# Substitutions in a nanobody against a bacterial EthD domain-containing protein

The target, a bacterial EthD domain-containing protein: MHIAILVRRLREGMGYEDFVKAWYPDKGFGFASGRGPIVATSVADPREIVTVALFELKPGEEMDAAMERIAEQEAVRHDRIEQVIESTSLRGLYEANEEFDFASDESVAAGRPDYVERS

The starting nanobody, numbered sequentially along its chain: EVQLVESGGGLVQPGGSLRLSCAASGRTISTYDVGWFRQAPGQEREFVALIRFSGGRTDYSDSAKGRFTISRDNAKNTVYLQMNSLKPEDTGVYFCAARRWLMDEFLYWGQGTQVTVSS

A model of the two together, with the target as the first chain:
Amino acid sequence: MHIAILVRRLREGMGYEDFVKAWYPDKGFGFASGRGPIVATSVADPREIVTVALFELKPGEEMDAAMERIAEQEAVRHDRIEQVIESTSLRGLYEANEEFDFASDESVAAGRPDYVERS
Amino acid sequence: EVQLVESGGGLVQPGGSLRLSCAASGRTISTYDVGWFRQAPGQEREFVALIRFSGGRTDYSDSAKGRFTISRDNAKNTVYLQMNSLKPEDTGVYFCAARRWLMDEFLYWGQGTQVTVSS
């Protein structure tokens, strides 16, 4: 499972819907599975947008090969995005280790790893 | 993974020109952002120029603007740095570096080519 996180700043006069129009892909990326992306606006700055995507590559596919496979589509999409943003302040690609659920006492207790001491 | 080899460095008089080449192998360079960096003896490595994987978008350091031009030839799997109006301050080892378009960190570096501008 991989996580892609981008934090971008909209150009003055651009809003959330302008971003989504530019950012939405014409077709899927052909990942084995995924969640999101989640698109969020900063609570402090309405021009700051974060996108968070979780995805699995196809079995046996390496990241560089996946990036090459989608590159032509992505080049067009990123050119559209550049028309509505003025900067990208974070661009990160991560390997997900673990997903936790801290919503309740029950989910914390049920999901506690053996190496984490009970309080 | 992508491998990078710089060439075109040398000795040049002030006001002269050089064209550096960054030849890539192992992967197509078309899916990478490519940058040029330089390092003078006793100094930290500094950013010179960047060309993004899409749209022909470029960025330059203040010292490079108006004098240097970064370009890409995807058919030759090569990125160029045209350096005009060279000054003694431009002396150093020039490195090309590549990053995936989804991340900020440059993970792939060439070994460098020496540029010497002698007064």

The structures and binding effects described here, however plausible, were computed rather than measured.

## Step 1: W101→I

With W101→I, the binder was expected to bind far less tightly than the starting design, the initial reference. In CDR3, W101 had lain against the target's helical residues M67, I70, E74 and H78. The variant could not be placed reliably, perhaps because isoleucine was too small to cover that surface.

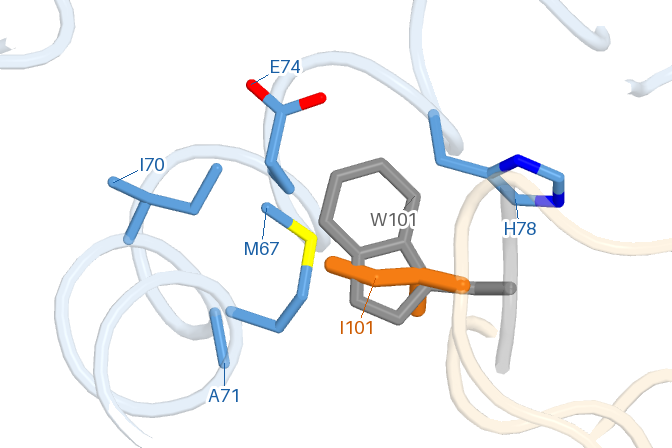
W101→I beside target M67, I70, E74 and H78, with the old side chain gray, the new one orange and target residues blue. These views use one predicted model apiece and draw its polar contacts as dashes; some don't hold up in repeat predictions, and the text doesn't count them.

## Step 2: R52→Q/R57→Q

For the R52→Q/R57→Q variant, predicted affinity fell steeply. In CDR2, R52 had sat near the like-charged target R91, while R57 had formed salt bridges with target D79 and E82. No dependable complex emerged. Losing positive charge beside those acids may have outweighed any relief of repulsion, though the substitutions' effects could not be separated.

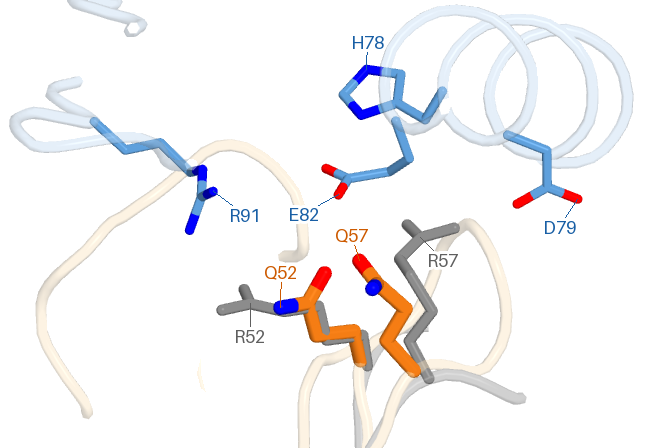
R52→Q/R57→Q laid onto the reference pose, with target H78, D79, E82 and R91.

## Step 3: T28→S/R57→N

The T28→S/R57→N variant was modelled as a much weaker binder than the reference. T28, in CDR1, had only grazed target E68, whereas R57 had paired with target D79 and E82. The short, neutral asparagine was the likelier culprit, but with a double substitution and an uncertain structure, that remained an inference.

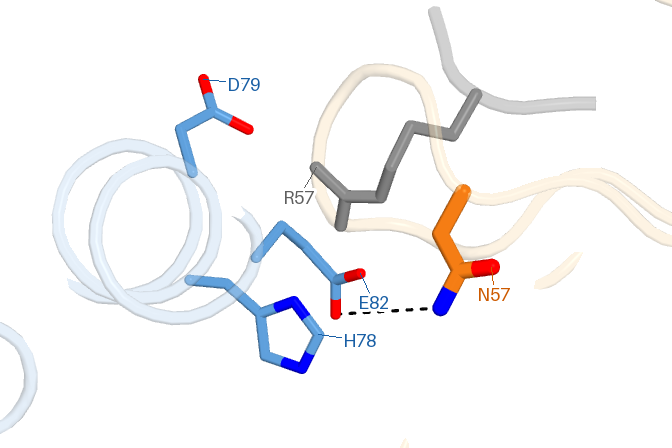
R57→N with target H78, D79 and E82.

## Step 4: G55→S/R57→K

By prediction, G55→S/R57→K left the binder holding the target about as tightly. K57 kept the salt bridge to target E82, but CDR2 lost its salt bridge to target D79 and the hydrogen bonds to it from S54 and the backbone at 55. The retained charge and new CDR1 contacts with target A65 and E68 may have compensated. Neither substitution was kept.

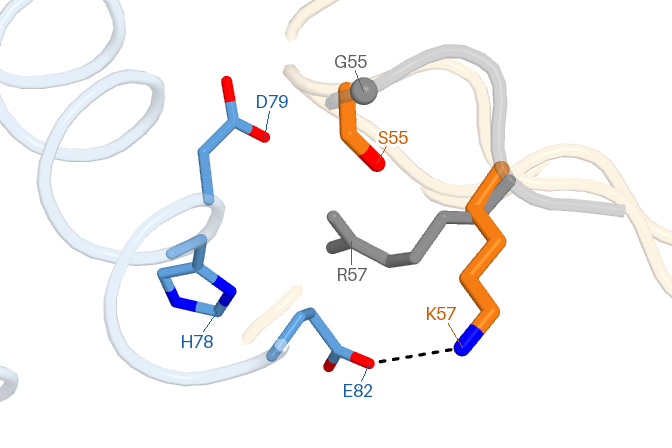
G55→S/R57→K with target H78, D79 and E82.

## Step 5: R99→V

The R99→V variant's computed grip on the target was far looser than before. R99, in CDR3, had stood close to target R91, so removing its charge might have seemed helpful, yet no convincing binding mode was found. The contacts did not explain this; the arginine possibly supported the loop's shape.

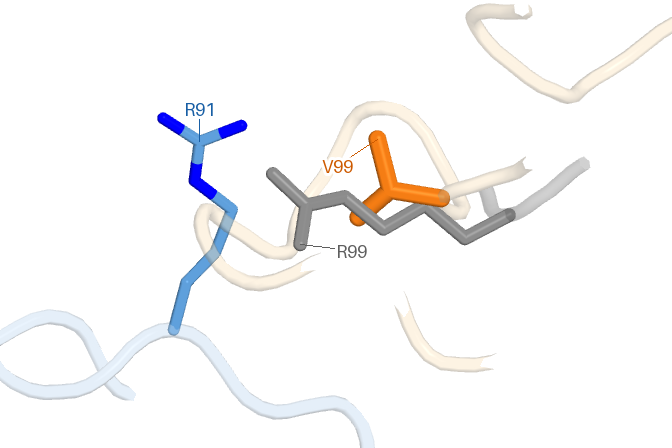
R99→V beside target R91.

## Step 6: S54→A

With S54→A, the binder was expected to bind less tightly. This CDR2 serine had rested on target A75 and hydrogen-bonded to target D79. The variant's placement was uncertain, but alanine's lack of a hydroxyl suggested that the polar contact mattered.

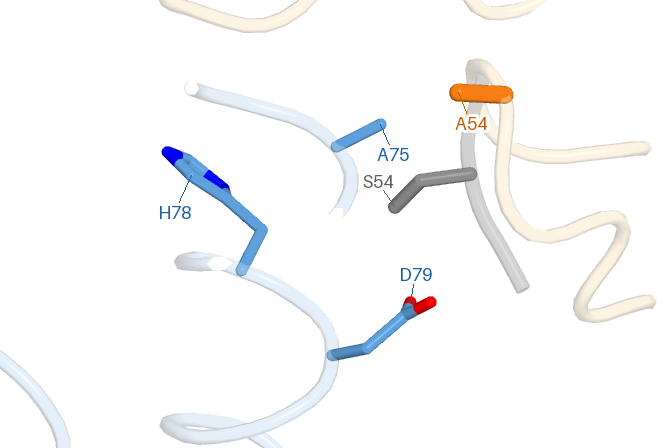
S54→A laid onto the reference pose, with target A75, H78 and D79.

## Step 7: S54→N

For the S54→N variant, predicted affinity rose. Asparagine kept the contacts with target A75 and D79 and also reached target H78, so a slightly longer polar group apparently fitted well. Nearby, binder R52 replaced R57 as the salt-bridge partner of target E82, and G55 lost its backbone hydrogen bond to target D79. CDR1 gained contacts with target A65 and E68. This variant became the reference.

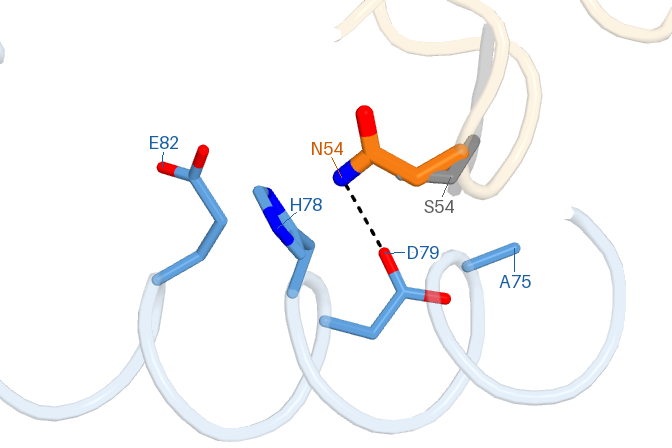
S54→N with target A75, H78, D79 and E82.

## Step 8: R99→W/L102→V

The R99→W/L102→V variant was computed to be a far weaker binder than the reference. In CDR3, L102 had nestled against target A4 and M67, with R99 still near target R91. No trustworthy arrangement resulted. Valine may have fallen short of that hydrophobic patch, or tryptophan may have disturbed the loop.

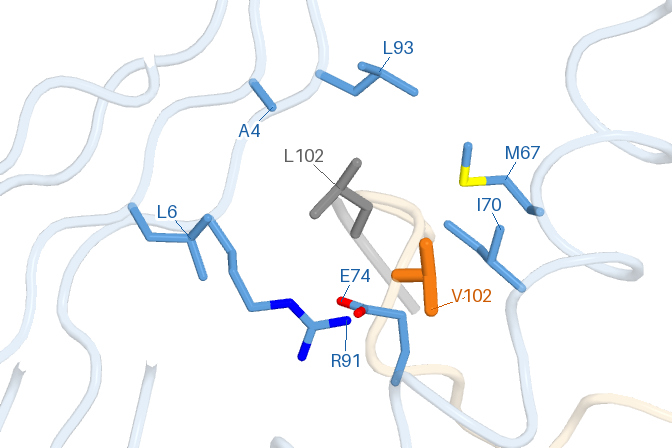
L102→V with target A4, L6, M67, I70 and neighbouring residues.

## Step 9: F53→I

In the model, F53→I left the binder attached much less tightly. The CDR2 phenyl ring had lain along target E74, A75 and H78, and the variant found no clear seat. As at binder position 101, a branched aliphatic side chain seemed a poor replacement for a broad, flat ring against the helix.

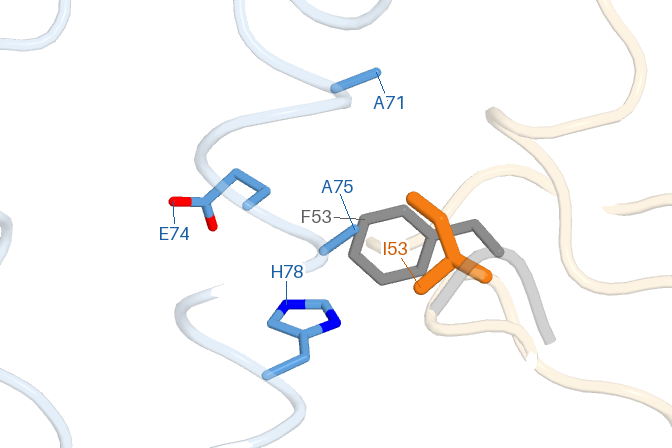
F53→I with target A71, E74, A75 and H78.

## Step 10: R27→L

The R27→L variant's predicted grip was about the same as before. R27, in CDR1, had touched target D64 and A65 and formed a salt bridge with target E68, which leucine merely brushed. Binder D33 also lost its salt bridge to target R91. These ion pairs apparently contributed little overall, and the reference stayed unchanged.

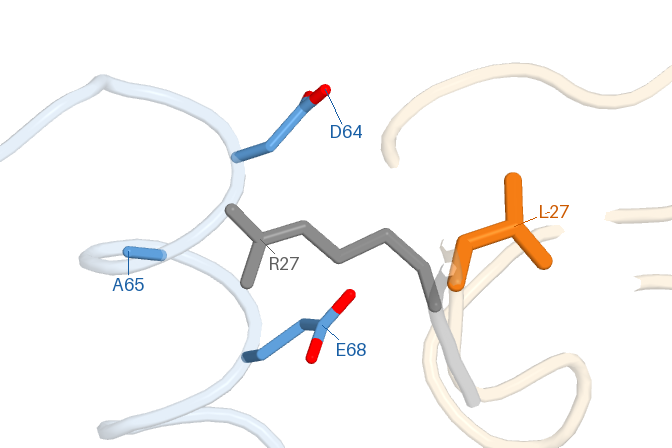
R27→L with target D64, A65 and E68.

## Step 11: N54→Q

With N54→Q, the binder was expected to bind far less tightly. Asparagine had fitted against target A75 and H78 while bonding to D79, but the glutamine variant had no well-defined position on the target. Glutamine offered the same amide one methylene farther out, which pointed to a strict limit on length.

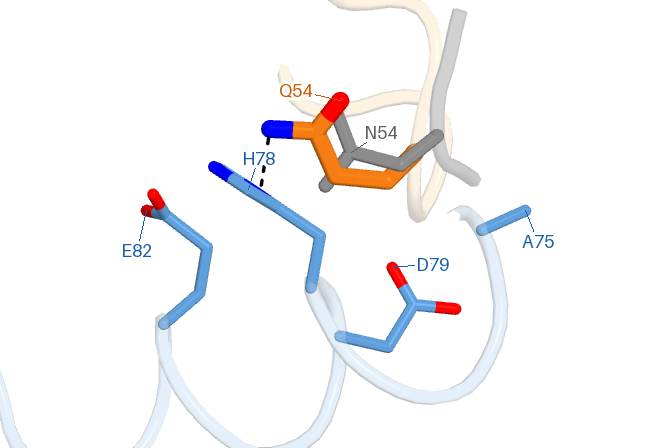
N54→Q with target A75, H78, D79 and E82.

## Step 12: R100→H

For the R100→H variant, computed affinity dropped sharply. This CDR3 arginine had leaned on target M63 and formed a salt bridge with target D64. The new geometry was unresolved, but histidine, shorter and mostly neutral, plausibly gave up the ion pair without supplying enough packing in return.

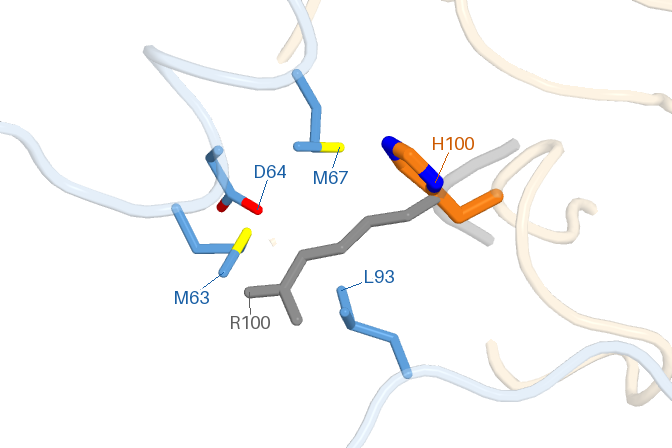
R100→H with target M63, D64, M67 and L93.

## Step 13: N54→S/M103→V

The N54→S/M103→V variant was predicted to be a weaker binder than the reference. Serine kept contact with target A75 but not H78 or D79, and other losses included binder R52's salt bridge to target E82. In CDR3, V103 settled against target L93, which methionine had only skimmed, and hydrogen bonds formed to target R91 and G92. Reversing step 7 could account for the decline, leaving valine's own effect unknown.

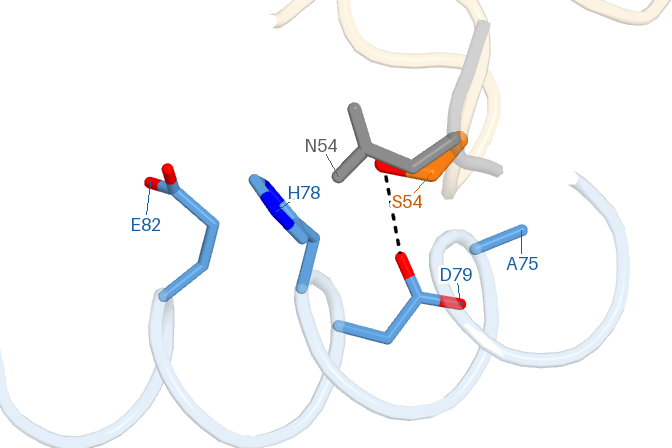
N54→S with target A75, H78, D79 and E82.

## Step 14: R100→Y

By prediction, R100→Y left the binder holding the target more tightly. Tyrosine gave up the salt bridge to target D64 but spread across target M63, D64, M67 and L93 and hydrogen-bonded to the D64 backbone. Larger than histidine, it probably buried enough hydrophobic surface to repay the lost charge. Among other shifts, binder R27 gained a salt bridge to target D64, while Y32 lost its hydrogen bond there. The new reference carried N54 and Y100.

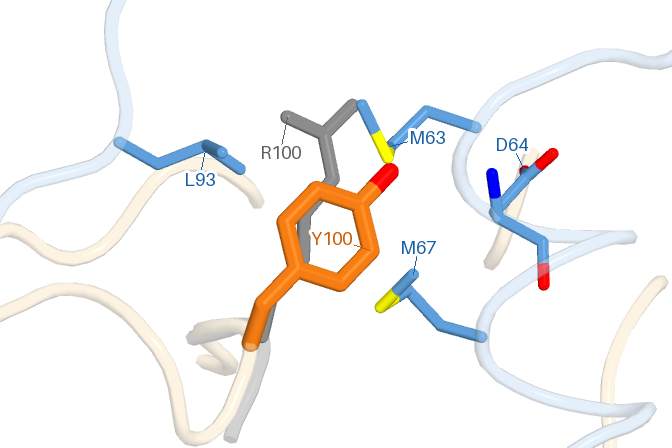
R100→Y with target M63, D64, M67 and L93.

## Step 15: R27→Y/M103→E

The R27→Y/M103→E variant's modelled grip was far looser than before. Y27 lay against target D64, A65 and E68 without arginine's salt bridges, and binder Y32, Y100 and Y108 gained hydrogen bonds to target D64. E103 exchanged packing against target L93 for a hydrogen bond to its backbone. A charge beside that leucine may have been costly, but this pair alone could not settle the matter.

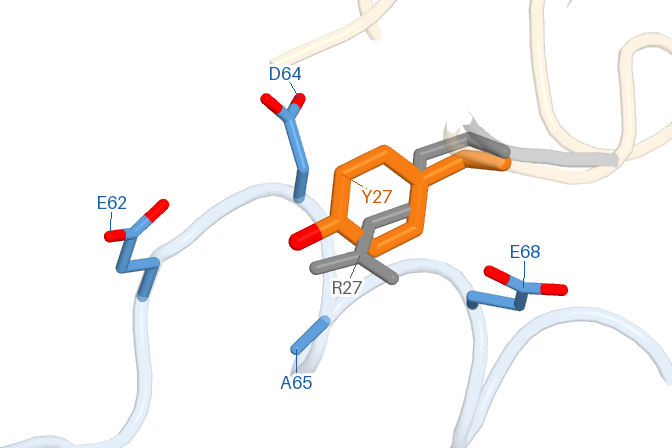
R27→Y with target E62, D64, A65 and E68.

## Step 16: M103→E

With M103→E alone, the binder was expected to bind less tightly. Glutamate again traded hydrophobic contact with target L93 for a bond to its backbone, and binder Y100 lost its bond to the target D64 backbone. The new hydrogen bond presumably did not repay the cost of stripping water from a carboxylate.

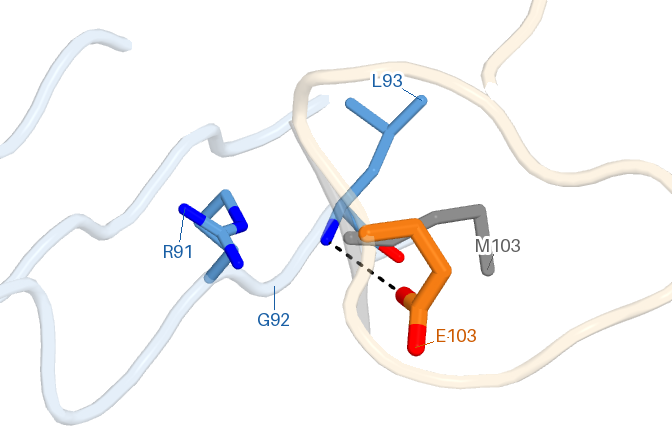
M103→E with target R91, G92 and L93.

## Step 17: R57→K

For the R57→K variant, predicted affinity stayed roughly level. In this reference, arginine had simply rested against target E82, whereas lysine formed salt bridges with target D79 and E82. As in step 4, either positive side chain seemed to serve, and arginine was retained.

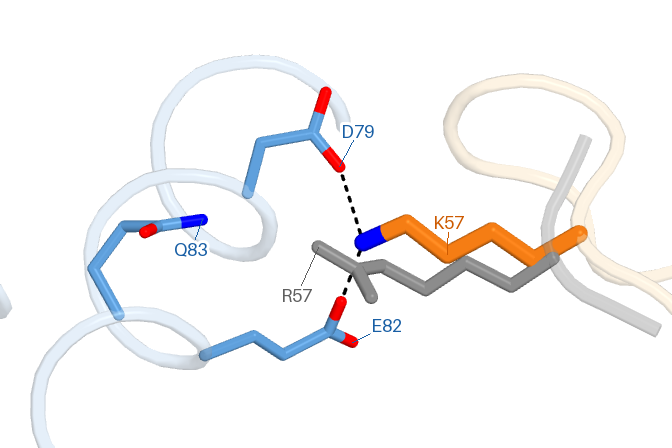
R57→K with target D79, E82 and Q83.

## Step 18: R27→Y/E105→Q

The R27→Y/E105→Q variant was modelled as a stronger binder than the reference, and both substitutions were kept. Y27 again replaced salt bridges with packing along target D64, A65 and E68. Binder Y32, Y100 and Y108 hydrogen-bonded to target D64, while that residue's earlier backbone-mediated bonds with binder E1 and Y100 disappeared. In CDR3, Q105 scarcely reached target R91, like the glutamate before it. The same tyrosine network had accompanied a large predicted loss in step 15, so it did not by itself explain the gain, and neither substitution could be credited alone.

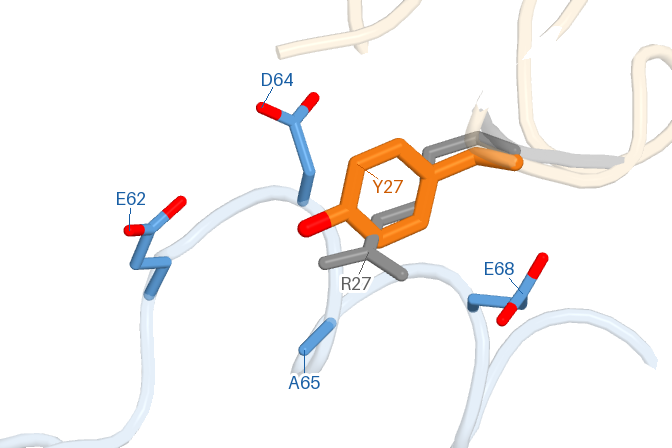
R27→Y with target E62, D64, A65 and E68.

## The final design

The best design carried R27→Y/S54→N/R100→Y/E105→Q and was predicted to bind far more tightly than the starting nanobody.

Its sequence: EVQLVESGGGLVQPGGSLRLSCAASGYTISTYDVGWFRQAPGQEREFVALIRFNGGRTDYSDSAKGRFTISRDNAKNTVYLQMNSLKPEDTGVYFCAARYWLMDQFLYWGQGTQVTVSS

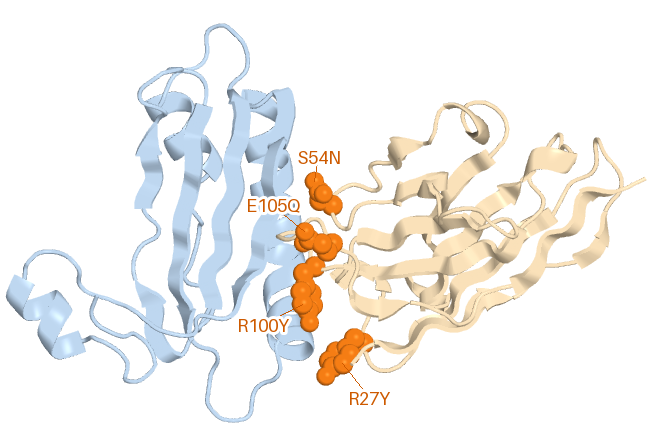
The whole final complex, with the target pale blue, the binder pale orange and side chains that differ from the start as orange spheres.

## What this target wants from a binder

The predictions favored large aromatics against the target's helical surface: binder F53 on E74, A75 and H78, binder W101 across the stretch from M67 to H78, and binder Y100 on M63, D64 and M67, reaching strand residue L93. Isoleucine at 53 or 101 and histidine at 100 were strongly disfavored.

Near target D79 and E82, they favored a compact hydrogen-bonding residue at binder position 54, where asparagine beat serine, and alanine and especially glutamine fared poorly. Arginine or lysine suited binder position 57, and both double substitutions that neutralized it did badly.

Along the target strand from R91 to L93, binder L102 and D104 supplied backbone hydrogen bonds, with D104 adding a salt bridge to target R91. Binder position 103 preferred hydrophobic methionine to charged glutamate. Binder position 27 was more tolerant and did not need a positive charge. Finally, the predictions argued against removing an arginine merely because it sat near target R91: every variant that replaced binder R52 or R99, alone or in a pair, was expected to bind far more weakly.